Engineer: The target is a bacterial HicA family toxin from a type II toxin-antitoxin system: MNTERLLRKIKQGNVNNVALADLHRLLVGLGFDLARVRGSHHVYSHLECREIVNVQEVGGQAKPYQVRQIAHLIDRYNLELEA

The starting nanobody, numbered sequentially along its chain, is: QVQLQESGGGLVQPGGSLRLSCAASGSTSDILATGWYRQAPGKQREQVATIGTRGATDYADSVKGRFTISRDNAKNTVYLQMNSLKPEDTAVYYCNALYLRGTSGIPDSWGQGTQVTVSS

Analyst: All structures and shifts in binding here are computed, and none is confirmed by measurement.

Engineer: What happens with Gly55 to Ser in the binder's CDR2 and Ser104 to Phe in CDR3?

Analyst: The pair is expected to reduce affinity sharply, and the variant cannot be placed reliably. The Gly55 backbone was hydrogen-bonded to target Asp33, while Ser104 only grazed target Ala21. Either larger side chain might crowd the interface.

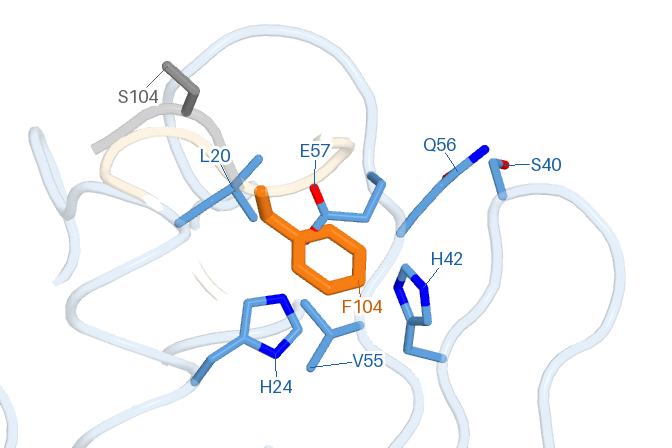
Ser104 to Phe is overlaid on the earlier pose near target His24, His42 and Glu57, with the old side chain gray, the new one orange and target residues blue. These views use one predicted model apiece and draw its polar contacts as dashes; some don't hold up in repeat predictions, and the text doesn't count them.

Engineer: And Thr103 to Leu with Ser104 to Trp, both in CDR3?

Analyst: A large loss of affinity is expected, again without a dependable pose. Both original residues just brushed target Ala21, so this stretch may have little room for bulky hydrophobic groups.

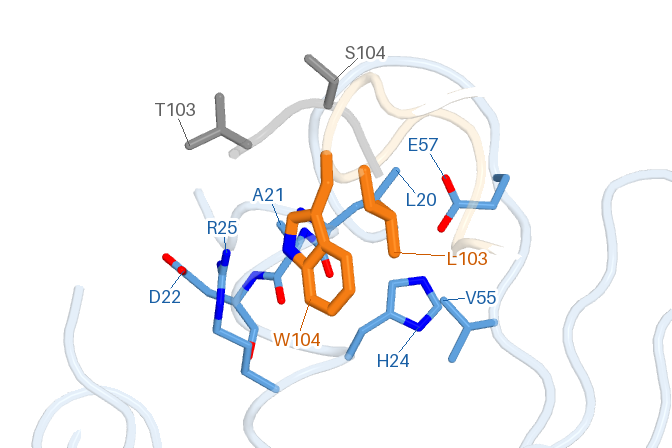
Thr103 to Leu and Ser104 to Trp are overlaid on the earlier pose near target Leu20, Ala21 and His24.

Engineer: What about Thr28 to Val in CDR1 and Thr53 to Ile in CDR2?

Analyst: These are expected to enhance affinity, and both enter the running best. The contacts don't show why: binder position 28 makes no lasting contact either way, and Ile53 keeps the backbone hydrogen bond to target Asp33.

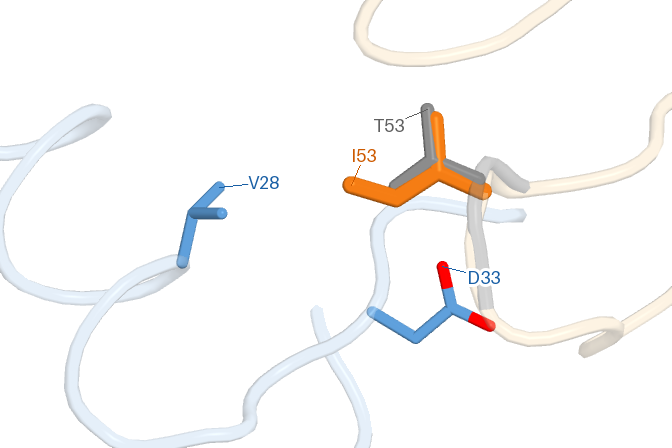
Thr53 to Ile is shown with target Val28 and Asp33.

Engineer: How do Leu100 to Trp and Thr103 to Leu fare in CDR3?

Analyst: They are expected to reduce affinity greatly. Leu100 lay against the target helix at Ala21 and Arg25, but Trp keeps only Arg25. Leu103 drifts out of contact, and binder Gly102 loses its backbone hydrogen bond to Arg25, although binder Gln47 gains a bond to target Arg38. The added bulk may unseat the loop.

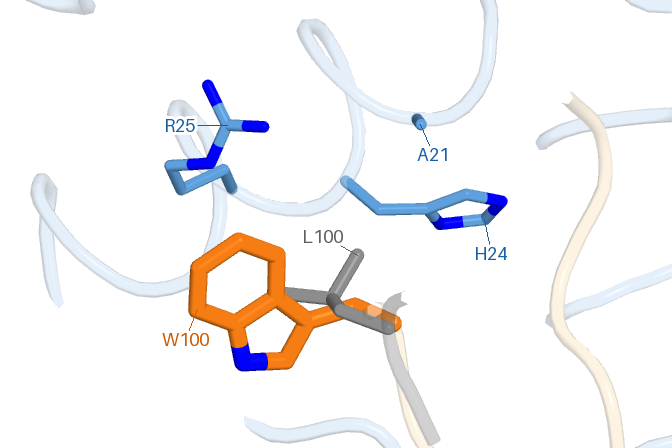
Leu100 to Trp is shown with target Ala21, His24 and Arg25.

Engineer: Take Ala33 to Ser in CDR1 and Ala56 to Leu in CDR2.

Analyst: Affinity is expected to stay about level, so neither is kept. Binder Ser33 still rests on target Leu34. Leu56 retains the contacts with target Asp33 and reaches Ala35, but binder Thr50 loses Ala35, perhaps an even trade.

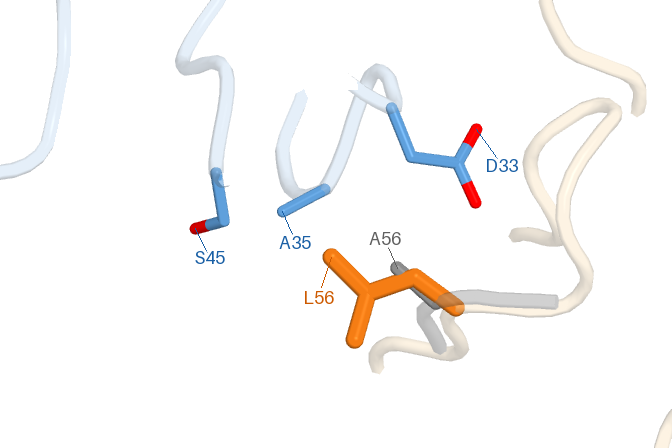
Ala56 to Leu is shown with target Asp33, Ala35 and Ser45.

Engineer: What follows from Gly52 to Leu and Gly55 to Ser in CDR2?

Analyst: The expected drop in affinity is steep. Leu52 presses against target Leu34 and Ala35, but the pose shifts, and binder positions 53 and 55 lose their backbone bonds to target Asp33. Fresh contacts form, including a salt bridge from binder Arg54 to Asp33, yet the glycines seem to allow a better fit.

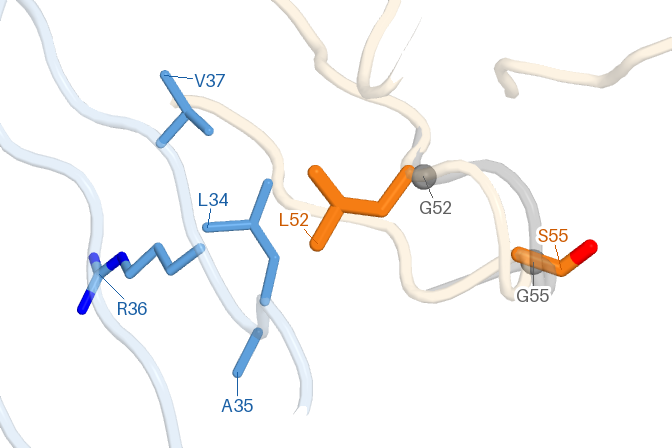
Gly52 to Leu and Gly55 to Ser are shown near target Leu34 to Val37, with the old binder overlaid on the new pose.

Engineer: Consider Thr50 to Phe in CDR2 and Pro107 to Ile in CDR3.

Analyst: This variant is expected to enhance affinity and becomes the running best. Thr50 met only target Ala35, whereas the Phe ring covers the strand from Leu34 through Val37, and binder Ala56 also gains Ala35. Position 107 has no persistent contact before or after. Broader nonpolar packing is the likely reason, though the changes aren't separated.

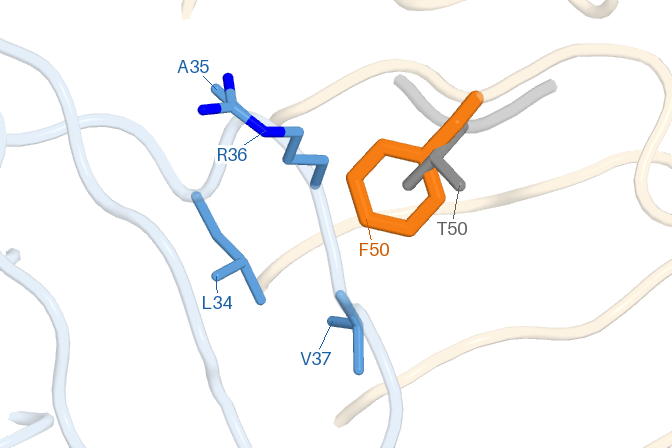
Thr50 to Phe is shown with target Leu34, Ala35, Arg36 and Val37.

Engineer: What do Arg54 to Ser in CDR2 and Ile106 to Asn in CDR3 do?

Analyst: They are expected to reduce affinity severely, leaving the binding mode uncertain. Arg54 donated hydrogen bonds to the target backbone at Val28, Gly31 and Phe32 and formed a salt bridge with Glu82, which a short, neutral Ser cannot replicate. Ile106 nestled against target His24 and His42, where polar Asn may fit poorly.

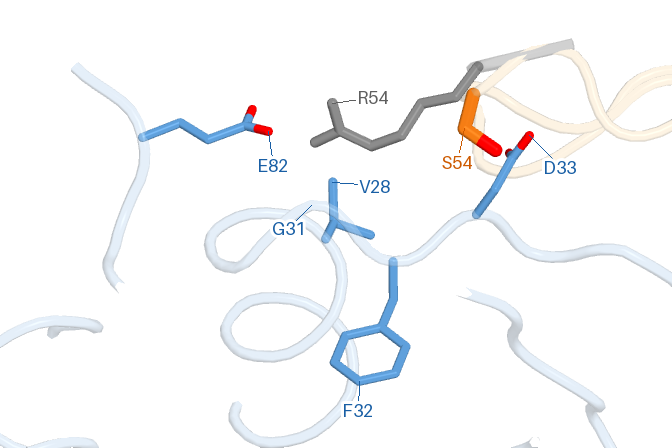
Arg54 to Ser is overlaid on the earlier pose near target Val28, Gly31, Phe32 and Glu82.

Engineer: And Ala56 to Asn in CDR2 with Gly102 to Glu in CDR3?

Analyst: Expected affinity falls a long way. Asn56 preserves the contacts with target Asp33 and Ala35. Glu102 loses the backbone bond to target Arg25 and only skims that residue despite their opposite charges, while binder Leu32 leaves target Leu34. The CDR3 loop may need glycine's flexibility.

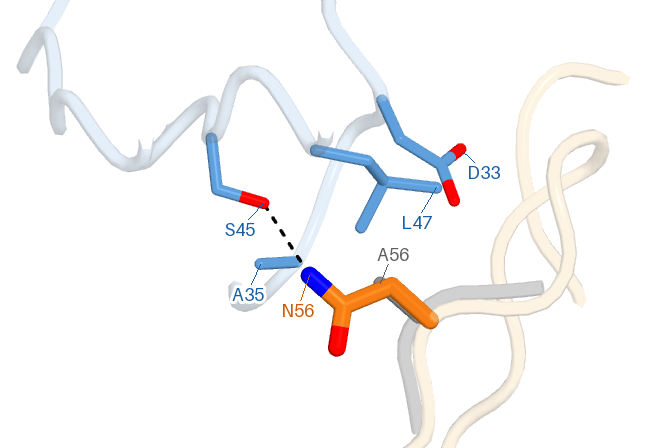
Ala56 to Asn is shown with target Asp33, Ala35 and Ser45.

Engineer: What if CDR3 takes Gly102 to Arg and Gly105 to Arg?

Analyst: That is expected to reduce affinity. Arg102 gives up the bond to target Arg25, possibly through charge repulsion or altered loop shape. Position 105 trades a faint touch on target Ala21 for one on Glu57, without forming a salt bridge.

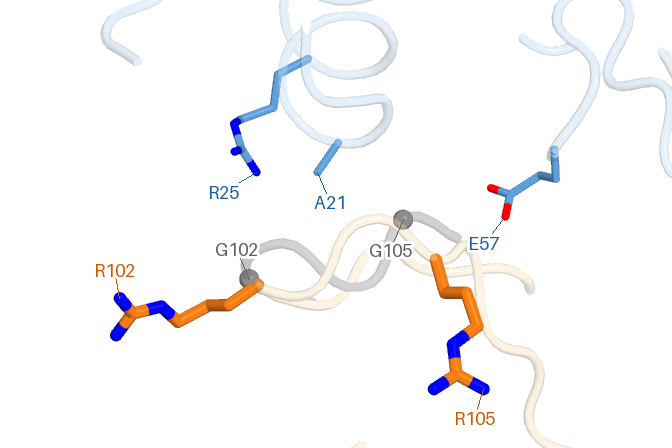
Gly102 to Arg and Gly105 to Arg are shown with target Ala21, Arg25 and Glu57.

Engineer: How about Arg101 to His and Ile106 to Leu in the same loop?

Analyst: No real change in affinity is expected, and the running best stands. Arg101 had only a marginal contact with target Arg25 to lose. Leu106 sits against target His24 and His42 as Ile did, adding a backbone bond to Glu57, so similar nonpolar side chains appear interchangeable there.

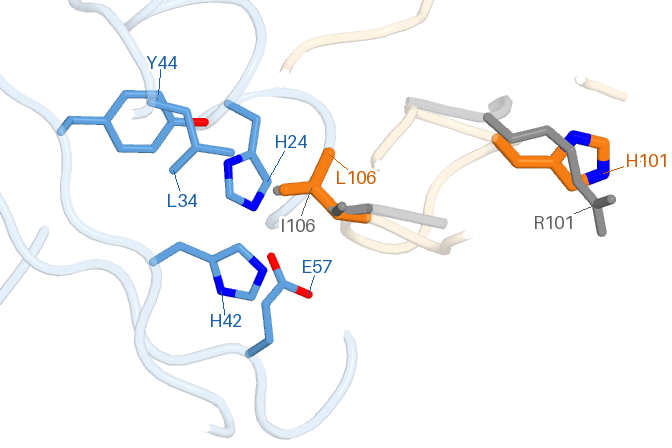
Ile106 to Leu and Arg101 to His are shown with target His24, His42 and Glu57.

Engineer: What comes of Arg54 to Lys and Asp58 to Trp in CDR2?

Analyst: Together they are expected to reduce affinity. Lys54 keeps the salt bridge to target Glu82 and the bond to the Val28 backbone, but loses those to Gly31 and Phe32. Trp58 still leans on target Arg36 but forfeits the salt bridge to Arg38. Either loss could matter.

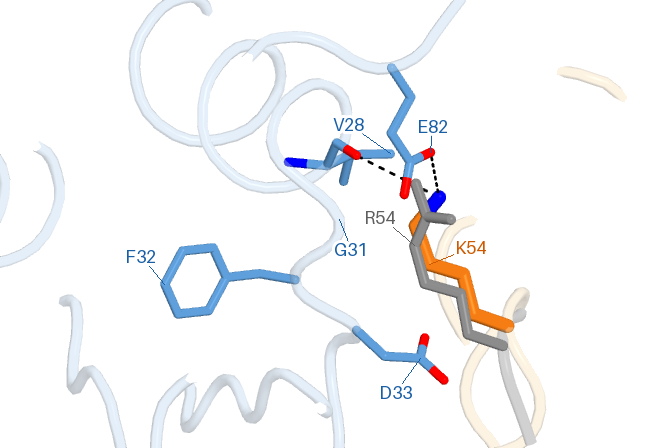
Arg54 to Lys is shown with target Val28, Gly31, Phe32 and Glu82.

Engineer: Take Gly102 to Leu and Ile106 to Gln in CDR3.

Analyst: Affinity is expected to suffer badly, and no trustworthy pose emerges. The variant replaces the flexible glycine by target Arg25 and puts an amide where Ile met His24 and His42. Both are plausible causes.

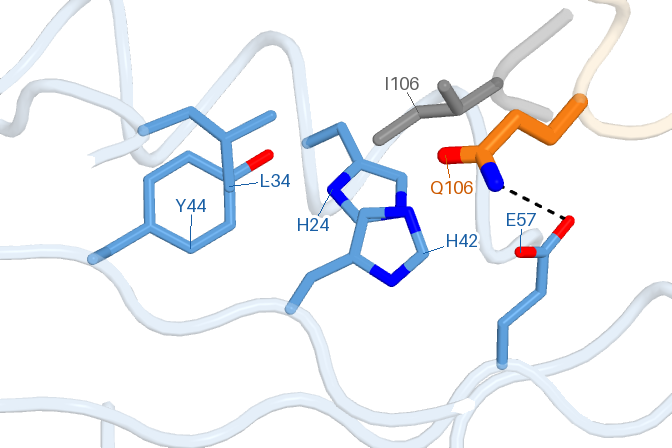
Ile106 to Gln is shown with target His24, Leu34 and His42.

Engineer: And Phe50 to Glu with Gly52 to Asn in CDR2?

Analyst: These are expected to reduce affinity heavily, with the binder's placement unresolved. A carboxylate probably substitutes poorly for the ring covering target Leu34 through Val37, and Asn52 adds bulk where glycine lightly touched Asp33 and Leu34.

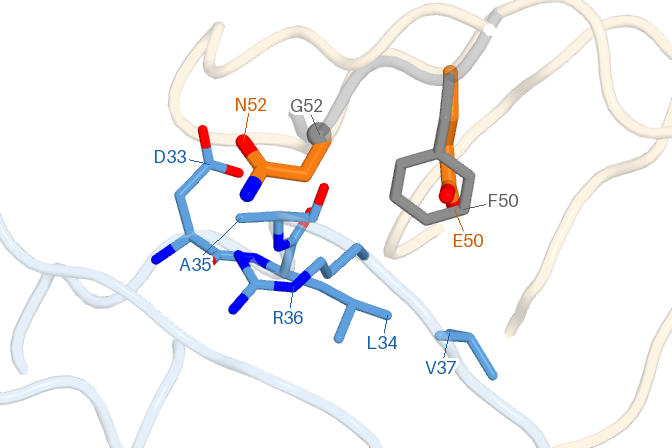
Phe50 to Glu and Gly52 to Asn are overlaid on the earlier pose near target Asp33 to Val37.

Engineer: What about Leu100 to Arg and Gly102 to Ser in CDR3?

Analyst: A major decline in affinity is expected, without a credible pose. Leu100 rested against target His24 and Arg25, so Arg would bring like charges together. Even a small side chain at 102 might also disturb the loop.

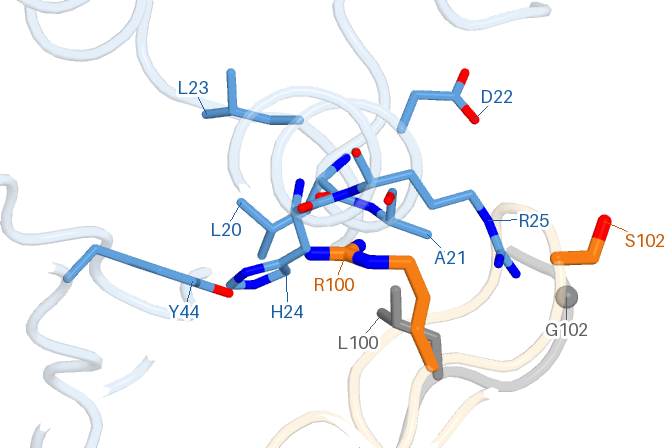
Leu100 to Arg and Gly102 to Ser are overlaid on the earlier pose near target Ala21, His24 and Arg25.

Engineer: How do Asp30 to Asn in CDR1 and Ile106 to Pro in CDR3 fare?

Analyst: They are expected to enhance affinity, and both join the running best. Position 30 stays off the interface, and Pro106 maintains contact with target His24 and His42. Binder Thr103 gains a backbone-to-backbone hydrogen bond with target Leu20, while binder Leu100 and Leu32 reach target Ala21 and His24, respectively. Proline may favor this arrangement. Gly102 loses its bond to target Arg25, so that bond appears dispensable.

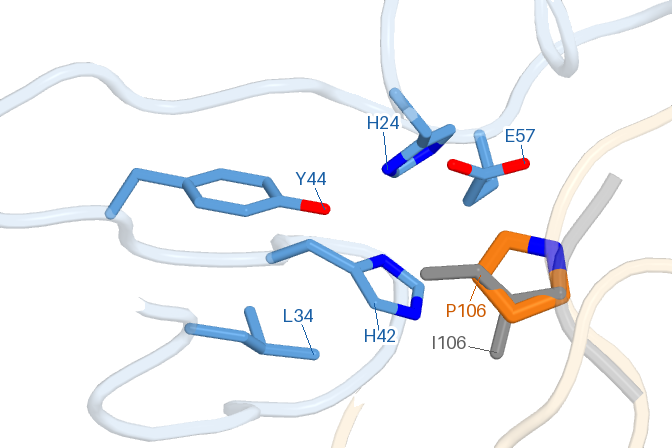
Ile106 to Pro is shown with target His24, Leu34 and His42.

Engineer: Consider Ala56 to Tyr in CDR2 and Leu100 to Glu in CDR3.

Analyst: The variant is expected to reduce affinity markedly, and its pose is unreliable. Glu100 removes the nonpolar side chain lying against target Ala21, His24 and Arg25. Tyr56 might also crowd target Asp33 and Ala35, though Leu was accommodated there.

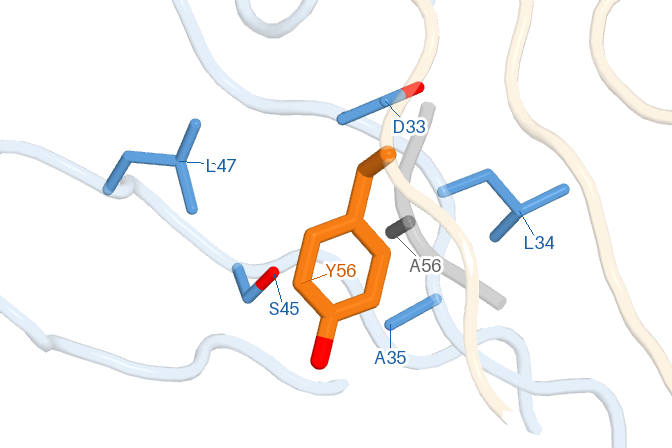
Ala56 to Tyr is overlaid on the earlier pose near target Asp33, Ala35 and Ser45.

Engineer: What happens with Arg54 to Gln in CDR2 and Gly105 to Arg in CDR3?

Analyst: Much weaker affinity is expected. Gln54 still bonds to the target backbone at Gly31 and Phe32 but loses Val28 and the Glu82 salt bridge. Arg105 settles against target Glu57, while binder Thr103 loses its bond to target Leu20 and binder Pro106 leaves target His42. Both loops seem to pay a price.

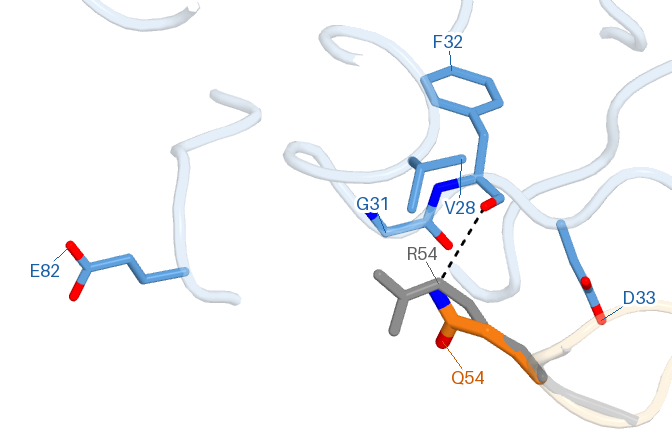
Arg54 to Gln is shown with target Val28, Gly31, Phe32 and Glu82.

Engineer: And Arg54 to Thr with Gly55 to Thr in CDR2?

Analyst: This is expected to reduce affinity. Both backbones still bond to target Asp33, and Thr54 adds a side-chain bond to it. That apparently cannot replace arginine's reach to the target's Val28, Gly31, Phe32 and Glu82.

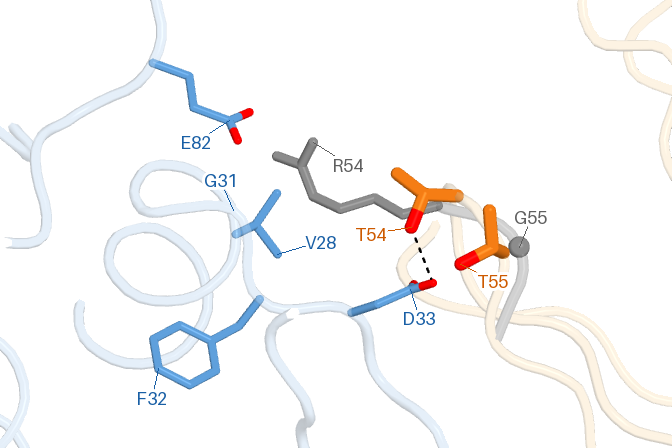
Arg54 to Thr and Gly55 to Thr are shown with target Val28, Asp33 and Glu82.

Engineer: Which design is best overall?

Analyst: The one carrying Thr28 to Val, Asp30 to Asn, Thr50 to Phe, Thr53 to Ile, Ile106 to Pro and Pro107 to Ile. It is expected to enhance affinity greatly over the start, with a confidently modelled interface: QVQLQESGGGLVQPGGSLRLSCAASGSVSNILATGWYRQAPGKQREQVAFIGIRGATDYADSVKGRFTISRDNAKNTVYLQMNSLKPEDTAVYYCNALYLRGTSGPIDSWGQGTQVTVSS

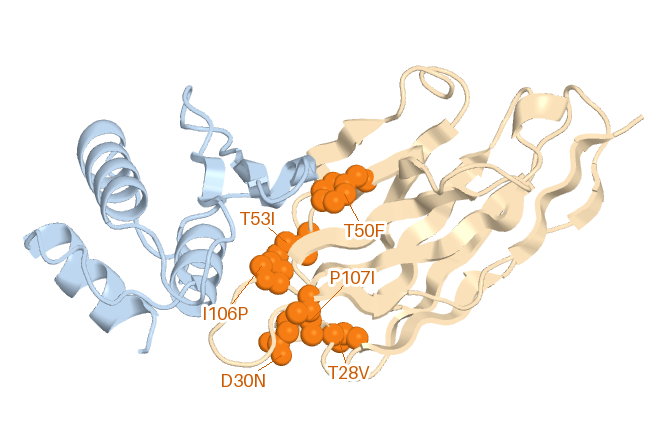
The final complex shows the target in pale blue, the binder in pale orange and side chains that differ from the start as orange spheres.

Engineer: What does this target want from a binder?

Analyst: In CDR2, the predictions favor an aromatic ring at 50 over target Leu34 through Val37, with the backbone of 53 through 56 bonding to target Asp33. They favor Arg54 for target Glu82 and the backbone at Val28, Gly31 and Phe32, and Asp58 for target Arg38. In CDR1, Leu32 and a small residue at 33 meet target Leu34. In CDR3, they favor Leu100 against the target helix, the Thr103 backbone bonding to target Leu20 and Ala21, and a compact nonpolar residue such as Pro at 106 against target His24 and His42.

They disfavor replacing the binder's glycines at 52, 55, 102 and 105, bulk at 103 and 104, charge at 50, charge or a large ring at 100, and amides at 106. Because every change came in a pair, these preferences for individual positions remain inferences.